# Supplementary Note: Replacements in a Nanobody Modelled Against an Alistipes DUF1573 Domain-Containing Protein

## The starting design and how it sat

The target was a DUF1573 domain-containing protein from unclassified Alistipes. The binder was a nanobody, a single antibody domain with three binding loops, CDR1 to CDR3. Everything below, structures and outcomes alike, was computed, and no assay was run, so whether any of these designs really binds is unknown. Residues are numbered sequentially along each chain, not by an antibody scheme.

Target sequence: MKTVKIACSLLGIAGVCLGWPGCGNGAASASPEIETDTLIDLGKFPISRDTVFNVVYRNAGTEPLQIDRIETTCGCLSVVSLRPRPLAPGDTASVRLRVHPVVPGYFEQEADLIAEGYDLPVRISVKGFGQNK

Starting binder sequence: QVQLVESGGGLVQAEGSLRLSCLVSGDTSGYYALGWYRQAPGKQREFVARIYRSGSTRYADSVRGRFTISKDNSKKTLYLQMGSLQPEDTAVYYCRLLSSDSYWGQGTQVTVSS

This is the structural model for those sequences.
């Protein structure tokens, strides 16, 4: 009995994804290992001026962590500053955020921390209650 | 270079529906998200919806439950399905590719009549 080796390894034809990256296998990349509060409660805050606050986070992973970008769900929530260099494993840093003047009442928005090399953002919810004056 | 071209805008009655498309061409390596923004006359451009490479989505409060963002990776096309349209949704809608640089389309007008 003759065993036929199929050497047509497809000639190293990698599954070339002609579209955007991530079209291939559907498995989401892991989020970065970050310790942080995922809900920030500002309590009552003034609607007529900026409210600035920090989000403290720790790199709980084994690789350097770079937060490249923060995307929010409203122009009313913006980034003041974030660390420009990678954060070593075990180390702590902070992101400074700002709530711009809003309408009175319940406030809830999201800030997504975008880490280099990860497809999933780390979502932080920011809530509070805007008060007149 | 990256180019984004929106289409699908137009005039629609309140409670109607539209689907916007955004064809993305050029070098998109390094992008992390695609999004829709809008600007009504006399207002600042505001966030509408965002889809990450993973497929995770985010919506502005004003459109949550009425709008759906999606993408077709093989066609390099971003979509915004807009339902239950109201006059307050009248704006120029812009497609955005989010990477280290930010790229914008030219915009497409959506007008919702009462």

In the starting model, the binder covered three neighboring patches of the target. CDR1 and the nearby framework surrounded target Trp20: binder Val24, Thr28, Tyr31, Leu34, Lys71, Asn73 and Lys76 all lay against it. CDR2 faced an acidic stretch. There, binder Arg50 formed salt bridges with target Glu71 and Asp112, Arg58 paired with target Glu110 and Asp112, and Arg53 paired with target Asp119. Binder Tyr52 hydrogen-bonded to target Asp112 and rested on target Ile114 and Pro121. CDR3 was lightly engaged, through Leu98 against target Glu71 and a backbone hydrogen bond from Ser100 to target Arg69.

Each variant below was built from the incumbent, the best design so far, and compared with it.

## Tyr32 to Gln with Ser100 to Gly

This variant carried one replacement in CDR1 and one in CDR3. It was predicted to bind far worse, and the starting design remained the incumbent. Tyr32 had packed on target Arg69, Glu71 and Ile114 and hydrogen-bonded to Glu71, while Ser100 had used its backbone to hold Arg69. With both changed, the prediction no longer settled on a binding arrangement. The contacts alone do not show which replacement was responsible.

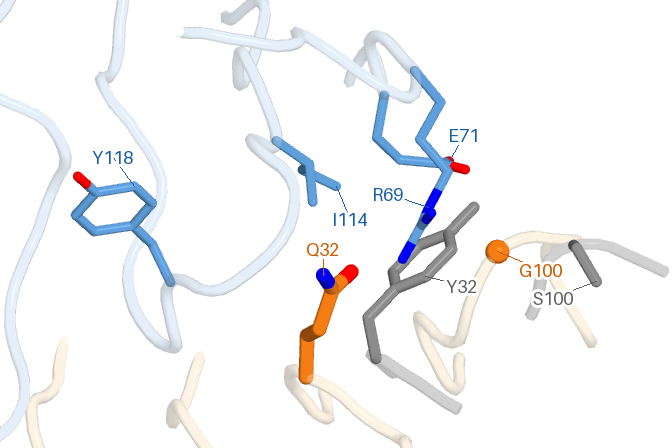
Binder Tyr32 to Gln and Ser100 to Gly near target Arg69, Glu71 and Ile114, with old side chains gray, new ones orange and target residues blue. These views use one predicted model apiece and draw its polar contacts as dashes; the text counts only contacts that most of the models share.

## Tyr31 to Arg with Tyr52 to Trp

Here a CDR1 tyrosine became charged and a CDR2 tyrosine became a larger aromatic. The modelled interface deteriorated greatly, so the incumbent stood. Tyr31 had lain against target Trp20, and Tyr52 had joined a hydrogen bond to target Asp112 with packing on Asp112, Ile114 and Pro121. No reliable placement was recovered for either new side chain. The extra bulk of Trp52 may have been hard to fit, but the paired change leaves this open.

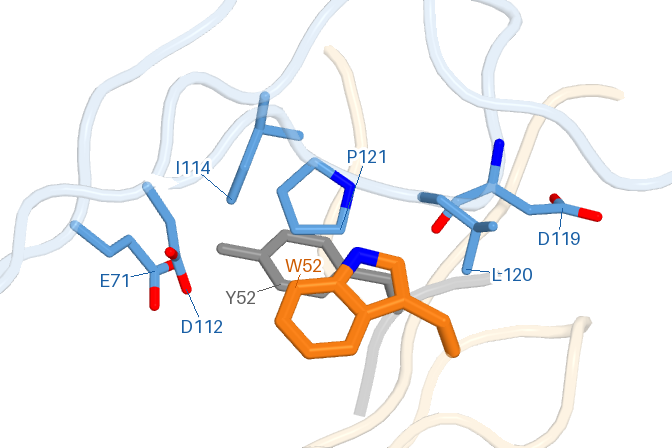
Binder Tyr52 to Trp beside target Asp112, Ile114 and Pro121.

## Thr28 to Ala with Tyr52 to Phe

Both replacements removed a hydroxyl group, one in CDR1 and one in CDR2. The variant was predicted to bind far worse and was set aside. Thr28 had touched target Trp20, a contact that Ala could make only with a smaller side chain. Phe52 kept the aromatic ring of Tyr52 but could not hydrogen-bond to target Asp112, which may have contributed to the loss of a dependable pose.

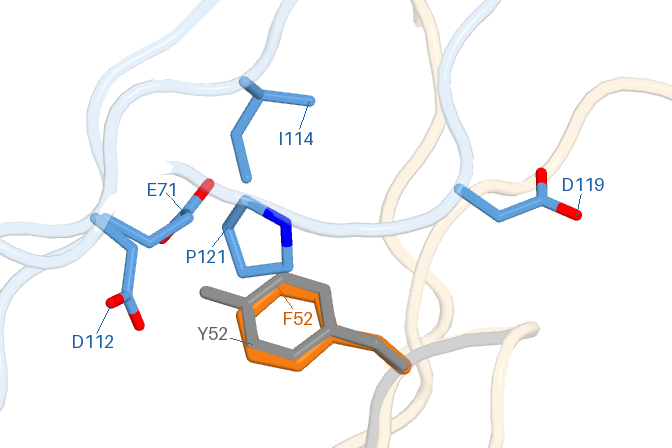
Binder Tyr52 to Phe, laid onto the earlier design's pose, near target Asp112, Ile114 and Pro121.

## Ser56 to Leu with Ser100 to Gly

This variant placed a greasy side chain in CDR2 and removed a small polar one from CDR3. It was predicted to bind better, a plain gain, and became the incumbent. Ser56 had made no steady contact with the target, whereas Leu56 packed on target Pro121, a suitable nonpolar partner. Gly100 kept the hydrogen bond to target Arg69, as expected of a bond made by the backbone. Binder Arg58 lost its packing on target Asp112 but kept the salt bridge. Leu56 offers the clearer reason for the gain, though the two replacements were not separated.

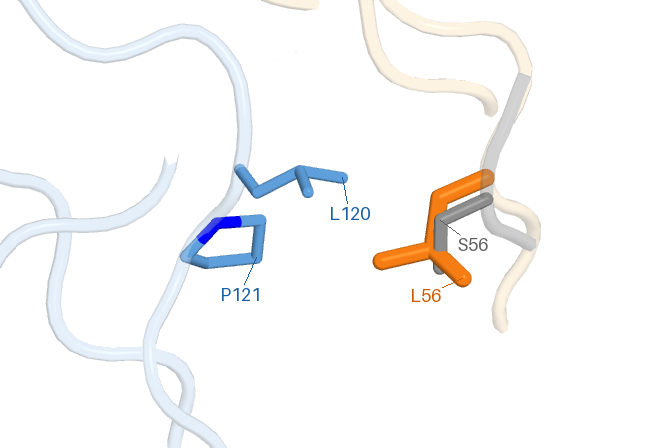
Binder Ser56 to Leu beside target Leu120 and Pro121.

## Tyr52 to Met with Arg53 to Leu

Two adjacent CDR2 residues became nonpolar. The modelled interface deteriorated greatly, and the incumbent, now with Leu56 and Gly100, was kept. Tyr52 had bonded to target Asp112, while Arg53 had paired with target Asp119 and packed on target Pro21 and Gly22. Neither Met nor Leu could replace those polar links to acidic residues, a likely reason that no firm pose emerged.

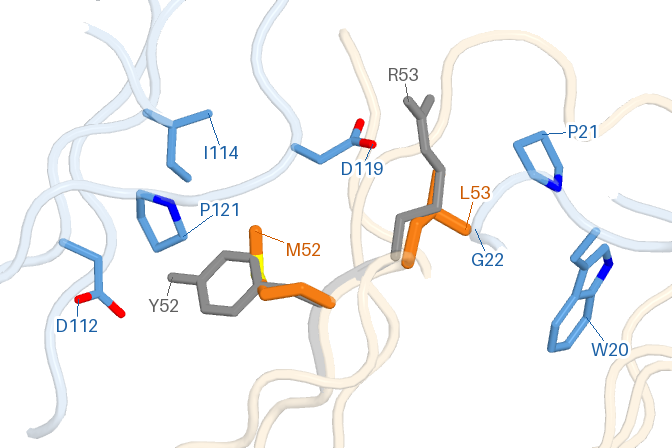
Binder Tyr52 to Met and Arg53 to Leu, laid onto the earlier design's pose, near target Pro21, Asp112 and Asp119.

## Arg50 to Tyr with Arg58 to Lys

Both replacements fell on CDR2 arginines, one losing its charge and the other keeping it. This variant was predicted to bind far worse, leaving the incumbent in place. Arg50 had formed salt bridges with target Glu71 and Asp112, and its side chain had also hydrogen-bonded to the backbone of target Thr72. Arg58 had paired with Asp112 despite lying close to target Arg123. The model lost its confident docking, plausibly because Tyr50 brought no positive charge to the acidic pair.

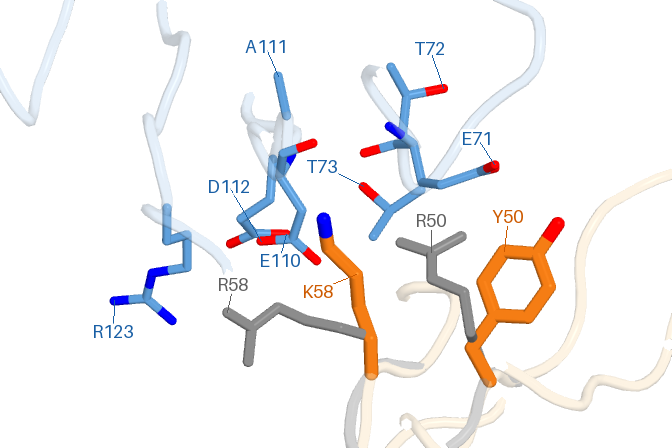
Binder Arg50 to Tyr and Arg58 to Lys, laid onto the earlier design's pose, near target Glu71, Thr72, Asp112 and Arg123.

## Tyr32 to Gln with Ser102 to Thr

Tyr32 to Gln returned, now on a background with Leu56 and Gly100, alongside a CDR3 change. The modelled interface improved plainly, and this variant became the incumbent. Tyr32 had hydrogen-bonded to target Arg69 and Glu71 and packed on both and on Ile114. Gln32 instead bonded to target Asp68 and kept only the Ile114 packing. Ser102 had been idle, but Thr102 formed a hydrogen bond to target Arg69.

Elsewhere, binder Arg96 gained a salt bridge with target Glu71, though it also came close to the like-charged Arg69, and binder Ser54 gained a hydrogen bond to the backbone of target Asp119. These new polar links probably outweighed the lost tyrosine contacts. Gln32 and Gly100 had failed together earlier, so the surrounding sequence evidently mattered, and the gain belongs to no single replacement.

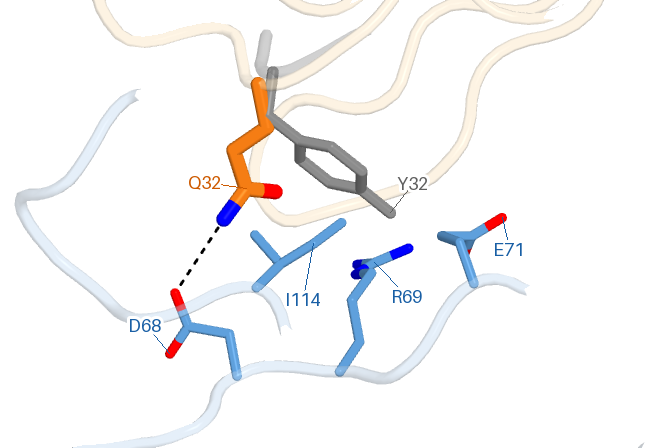
Binder Tyr32 to Gln near target Asp68, Arg69, Glu71 and Ile114.

## Arg50 to His with Leu98 to Tyr

One replacement altered the central CDR2 arginine, the other a CDR3 leucine. The variant was predicted to bind far worse, and the incumbent was retained. Arg50 had again been paired with target Glu71 and Asp112, and Leu98 had packed on target Arg69 and Glu71. No trustworthy arrangement remained. His is shorter than Arg and usually carries little positive charge, so it was probably a poor substitute between two acids.

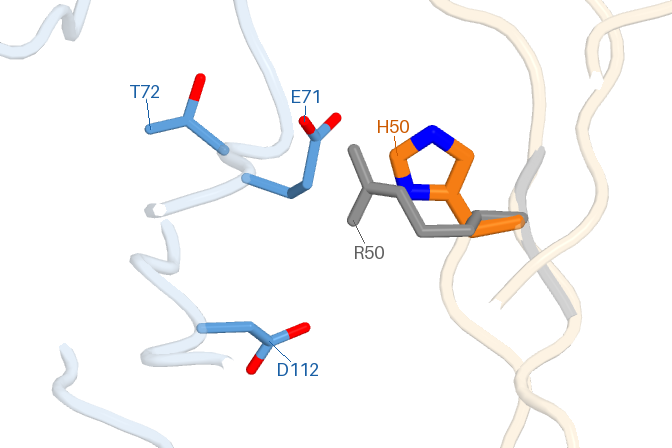
Binder Arg50 to His, laid onto the earlier design's pose, near target Glu71, Thr72 and Asp112.

## Ser29 to Arg with Leu98 to Ser

This pair added a charge in CDR1 and removed a nonpolar side chain from CDR3. The modelled interface deteriorated greatly, so neither replacement was carried forward. Residue 29 grazed target Pro21 both before and after. Leu98, by contrast, had packed on target Arg69 and Glu71, and Ser98 made only slight contact with them, probably because it is smaller. Gln32 gained a hydrogen bond to Arg69, but binder Arg50 lost its salt bridge with target Asp112 and Gly100 lost its backbone bond to Arg69.

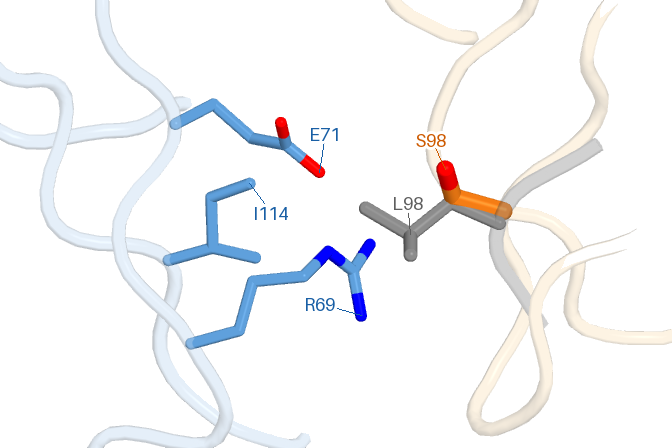
Binder Leu98 to Ser near target Arg69, Glu71 and Ile114.

## Tyr52 to Ala with Leu98 to Arg

A CDR2 tyrosine was cut back while a CDR3 leucine became charged. Predicted binding was far worse, and the incumbent stayed. Tyr52 had bonded to target Asp112 and covered Ile114 and Pro121, and Leu98 had packed on target Arg69 and Glu71. The prediction gave no settled pose. Ala52 was probably too small to restore the tyrosine's contacts, although Arg98 may also have done harm.

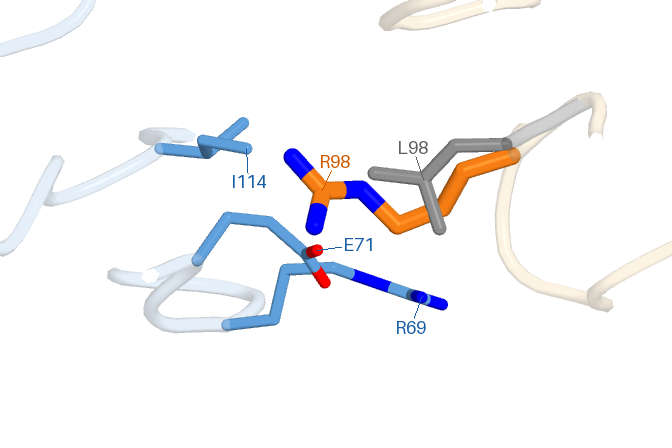
Binder Leu98 to Arg, laid onto the earlier design's pose, near target Arg69, Glu71 and Ile114.

## Gln32 to Leu with Arg53 to Gln

This variant made CDR1 position 32 nonpolar and removed a charge from CDR2. It was predicted to bind far worse and was not adopted. Gln32 had hydrogen-bonded to target Asp68 and packed on Ile114. Arg53 had by then only slight contact with target Asp119. Binding could no longer be modelled with confidence, perhaps because Leu32 could not hydrogen-bond to Asp68.

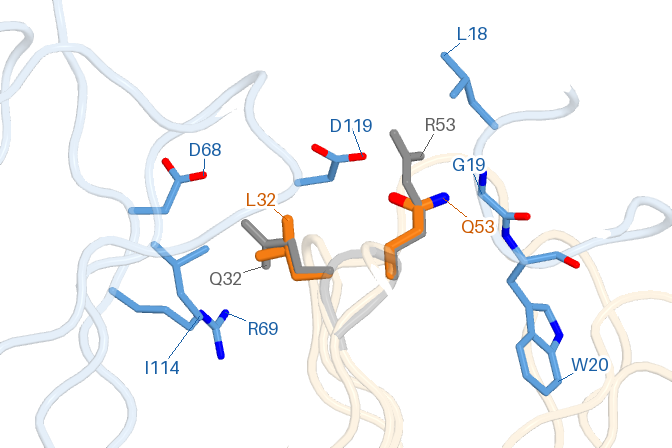
Binder Gln32 to Leu and Arg53 to Gln, laid onto the earlier design's pose, near target Asp68, Ile114 and Asp119.

## Tyr31 to Asn with Leu98 to Arg

An aromatic CDR1 residue became small and polar, and Arg was placed at CDR3 position 98 again. The modelled interface deteriorated greatly, and the incumbent held. Tyr31 had packed on target Trp20, and Leu98 on target Arg69 and Glu71. Neither replacement gained a dependable position. Arg98 would have brought a positive charge near Arg69, a possible source of repulsion, but Glu71 lay nearby too, and the loss of Tyr31 cannot be excluded.

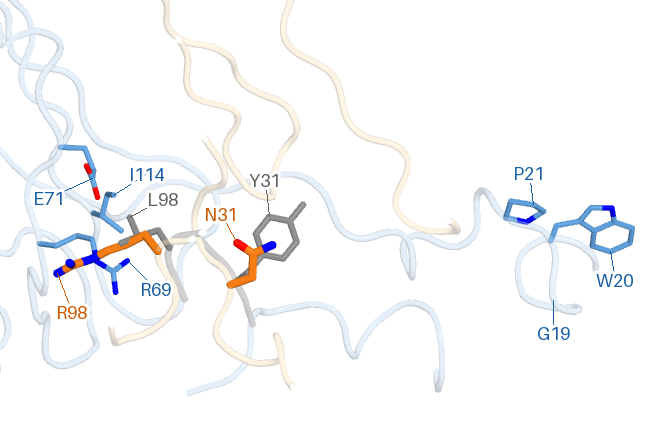
Binder Tyr31 to Asn and Leu98 to Arg near target Trp20, Arg69 and Glu71.

## Ser54 to Lys with Arg96 to His

The replacements enlarged a small CDR2 residue and changed a basic CDR3 residue. The variant was predicted to bind far worse, so the incumbent was unchanged. Ser54 had hydrogen-bonded to the backbone of target Asp119 and packed on Asp119 and Leu120, whereas Lys54 kept only the Asp119 packing. Arg96 had paired with target Glu71, and His96 found no steady partner, probably for want of reach and charge. Gln32 also lost its bond to target Asp68.

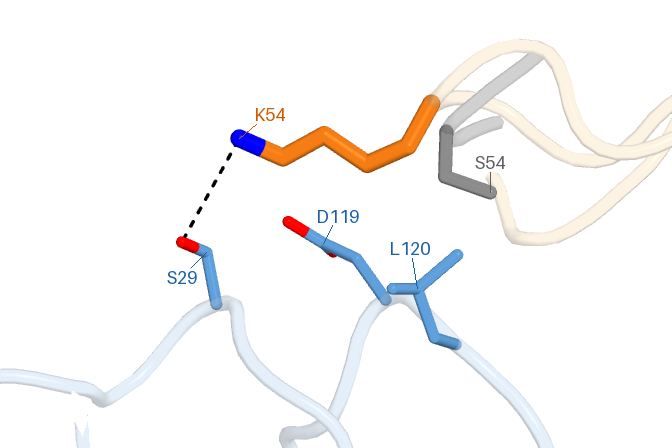
Binder Ser54 to Lys near target Ser29, Asp119 and Leu120.

## Tyr31 to Trp with Tyr52 to Leu

One tyrosine became a larger aromatic and the other an aliphatic residue. Predicted binding was again far worse, and the incumbent remained. Tyr31 had packed on target Trp20, while Tyr52 had held target Asp112 and packed on Ile114 and Pro121. The binding arrangement became uncertain. Leu52 could not form the hydrogen bond to Asp112, a plausible weakness, while the effect of Trp31 stayed hidden behind it.

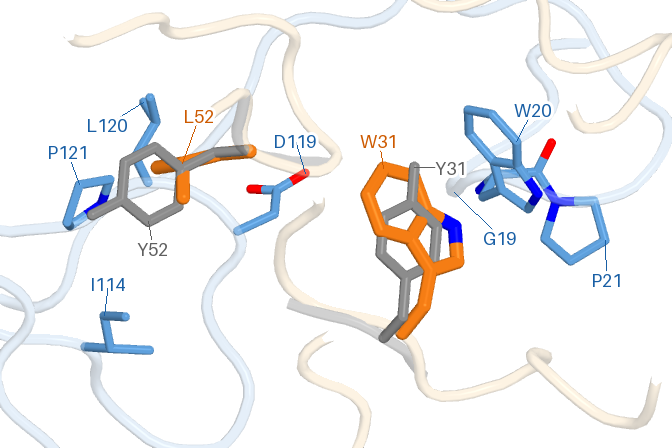
Binder Tyr31 to Trp and Tyr52 to Leu, laid onto the earlier design's pose, near target Trp20, Asp112, Ile114 and Pro121.

## Leu34 to Phe with Ser54 to Tyr

Both replacements added an aromatic ring, one in CDR1 and one in CDR2. The modelled interface deteriorated greatly, and the variant was dropped. Leu34 had packed on target Trp20, but Phe34 made no steady contact. Tyr54 packed on target Ser29 and Asp119, giving up the bond to the Asp119 backbone and the packing on Leu120. Gln32 lost its bond to target Asp68, and Leu56 its packing on Leu120. The added bulk probably disturbed a close fit.

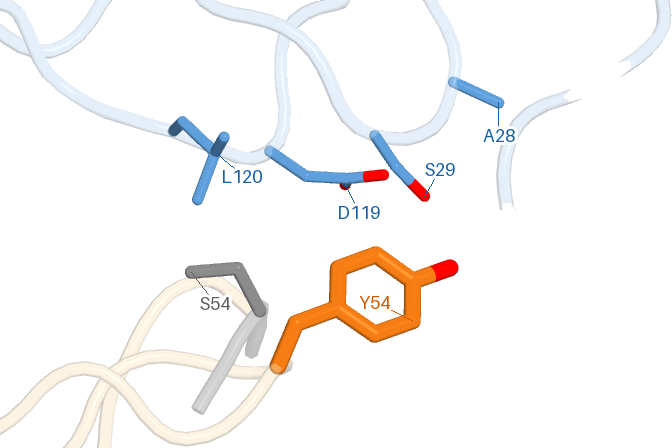
Binder Ser54 to Tyr near target Ser29, Asp119 and Leu120.

## Thr28 to Asn with Leu56 to Val

This variant made a polar swap in CDR1 and trimmed a nonpolar CDR2 side chain. Predicted binding was essentially unchanged, and the incumbent was kept. Thr28 had only grazed target Trp20, and Asn28 made no steady contact. Leu56 had packed on target Leu120 and Pro121, while the smaller Val56 merely brushed Leu120. The lost packing suggests a penalty that the outcome did not show, and the contacts do not explain why.

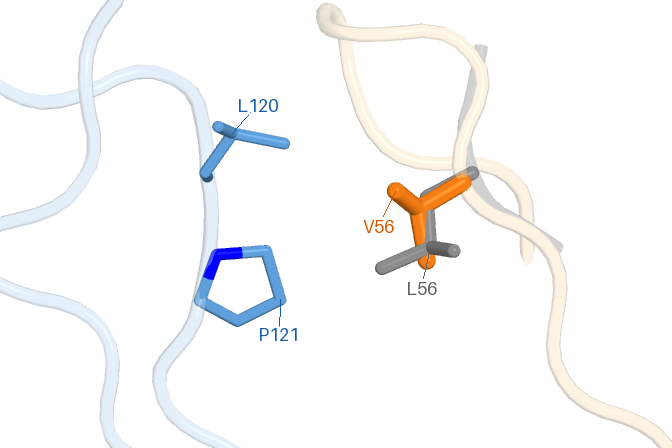
Binder Leu56 to Val near target Leu120 and Pro121.

## Tyr52 to Phe with Ser54 to Asn

Two CDR2 residues were exchanged for close relatives. The variant was predicted to bind far worse, and the incumbent was retained. Phe52 preserved the packing on target Asp112, Ile114 and Pro121 but lost the hydrogen bond to Asp112. Asn54 still packed on target Asp119 and Leu120 but lost the bond to the Asp119 backbone. The binder also shifted in the model. Since packing at both positions survived, the missing hydrogen bonds are the likelier cause, though their shares cannot be divided.

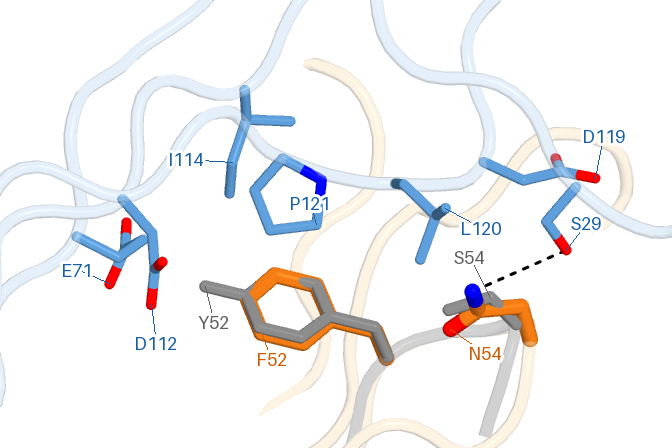
Binder Tyr52 to Phe and Ser54 to Asn near target Asp112, Ile114, Asp119 and Leu120.

## The overall best design

The best design was the variant that introduced Gln32 and Thr102 on top of Leu56 and Gly100. It was predicted to bind far better than the starting design, with a confidently modelled interface.

Best binder sequence: QVQLVESGGGLVQAEGSLRLSCLVSGDTSGYQALGWYRQAPGKQREFVARIYRSGLTRYADSVRGRFTISKDNSKKTLYLQMGSLQPEDTAVYYCRLLSGDTYWGQGTQVTVSS

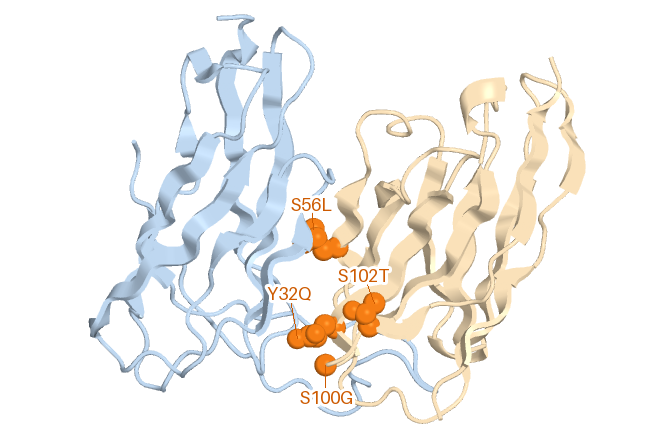
The whole final complex, with the target pale blue, the binder pale orange and the side chains that differ from the start shown as orange spheres.

## What this target wants from a binder

The predictions favor a binder that matches the target's acidic stretch with positive charge and precise hydrogen bonds. Arg50 sat between target Glu71 and Asp112, and variants with Tyr or His there fared far worse, always beside a second change. Arg58 also paired with Asp112, but Lys was tried there only alongside the loss of Arg50, so its own value is unsettled. Arg96 gave CDR3 a salt bridge to Glu71, which His did not reproduce.

Position 52 favored Tyr, which combined a hydrogen bond to Asp112 with packing on Ile114 and Pro121. Trp, Phe, Met, Ala and Leu all accompanied large predicted losses, though never alone. Position 54 favored a small Ser bonded to the Asp119 backbone: Lys, Tyr and Asn each lost that bond.

Target Trp20 favored a close nonpolar and aromatic surround, including Tyr31 and Leu34, and no replacement at either position helped. Leu98 likewise suited the patch by Arg69 and Glu71, where Tyr, Ser and Arg all appeared in much weaker variants. Near Leu120 and Pro121, a modest aliphatic side chain at position 56 seemed suitable, with Leu and Val predicted to perform alike in the one comparison made.

Position 32 depended on context. Gln succeeded only after other changes were in place, and Leu then accompanied a large loss. Gly100 could still make its backbone bond to Arg69, and Thr102 added another, but neither was tested alone. The changes to avoid, on these predictions, are those that strip charge from Arg50, remove the hydroxyl of Tyr52 or crowd the site of Ser54.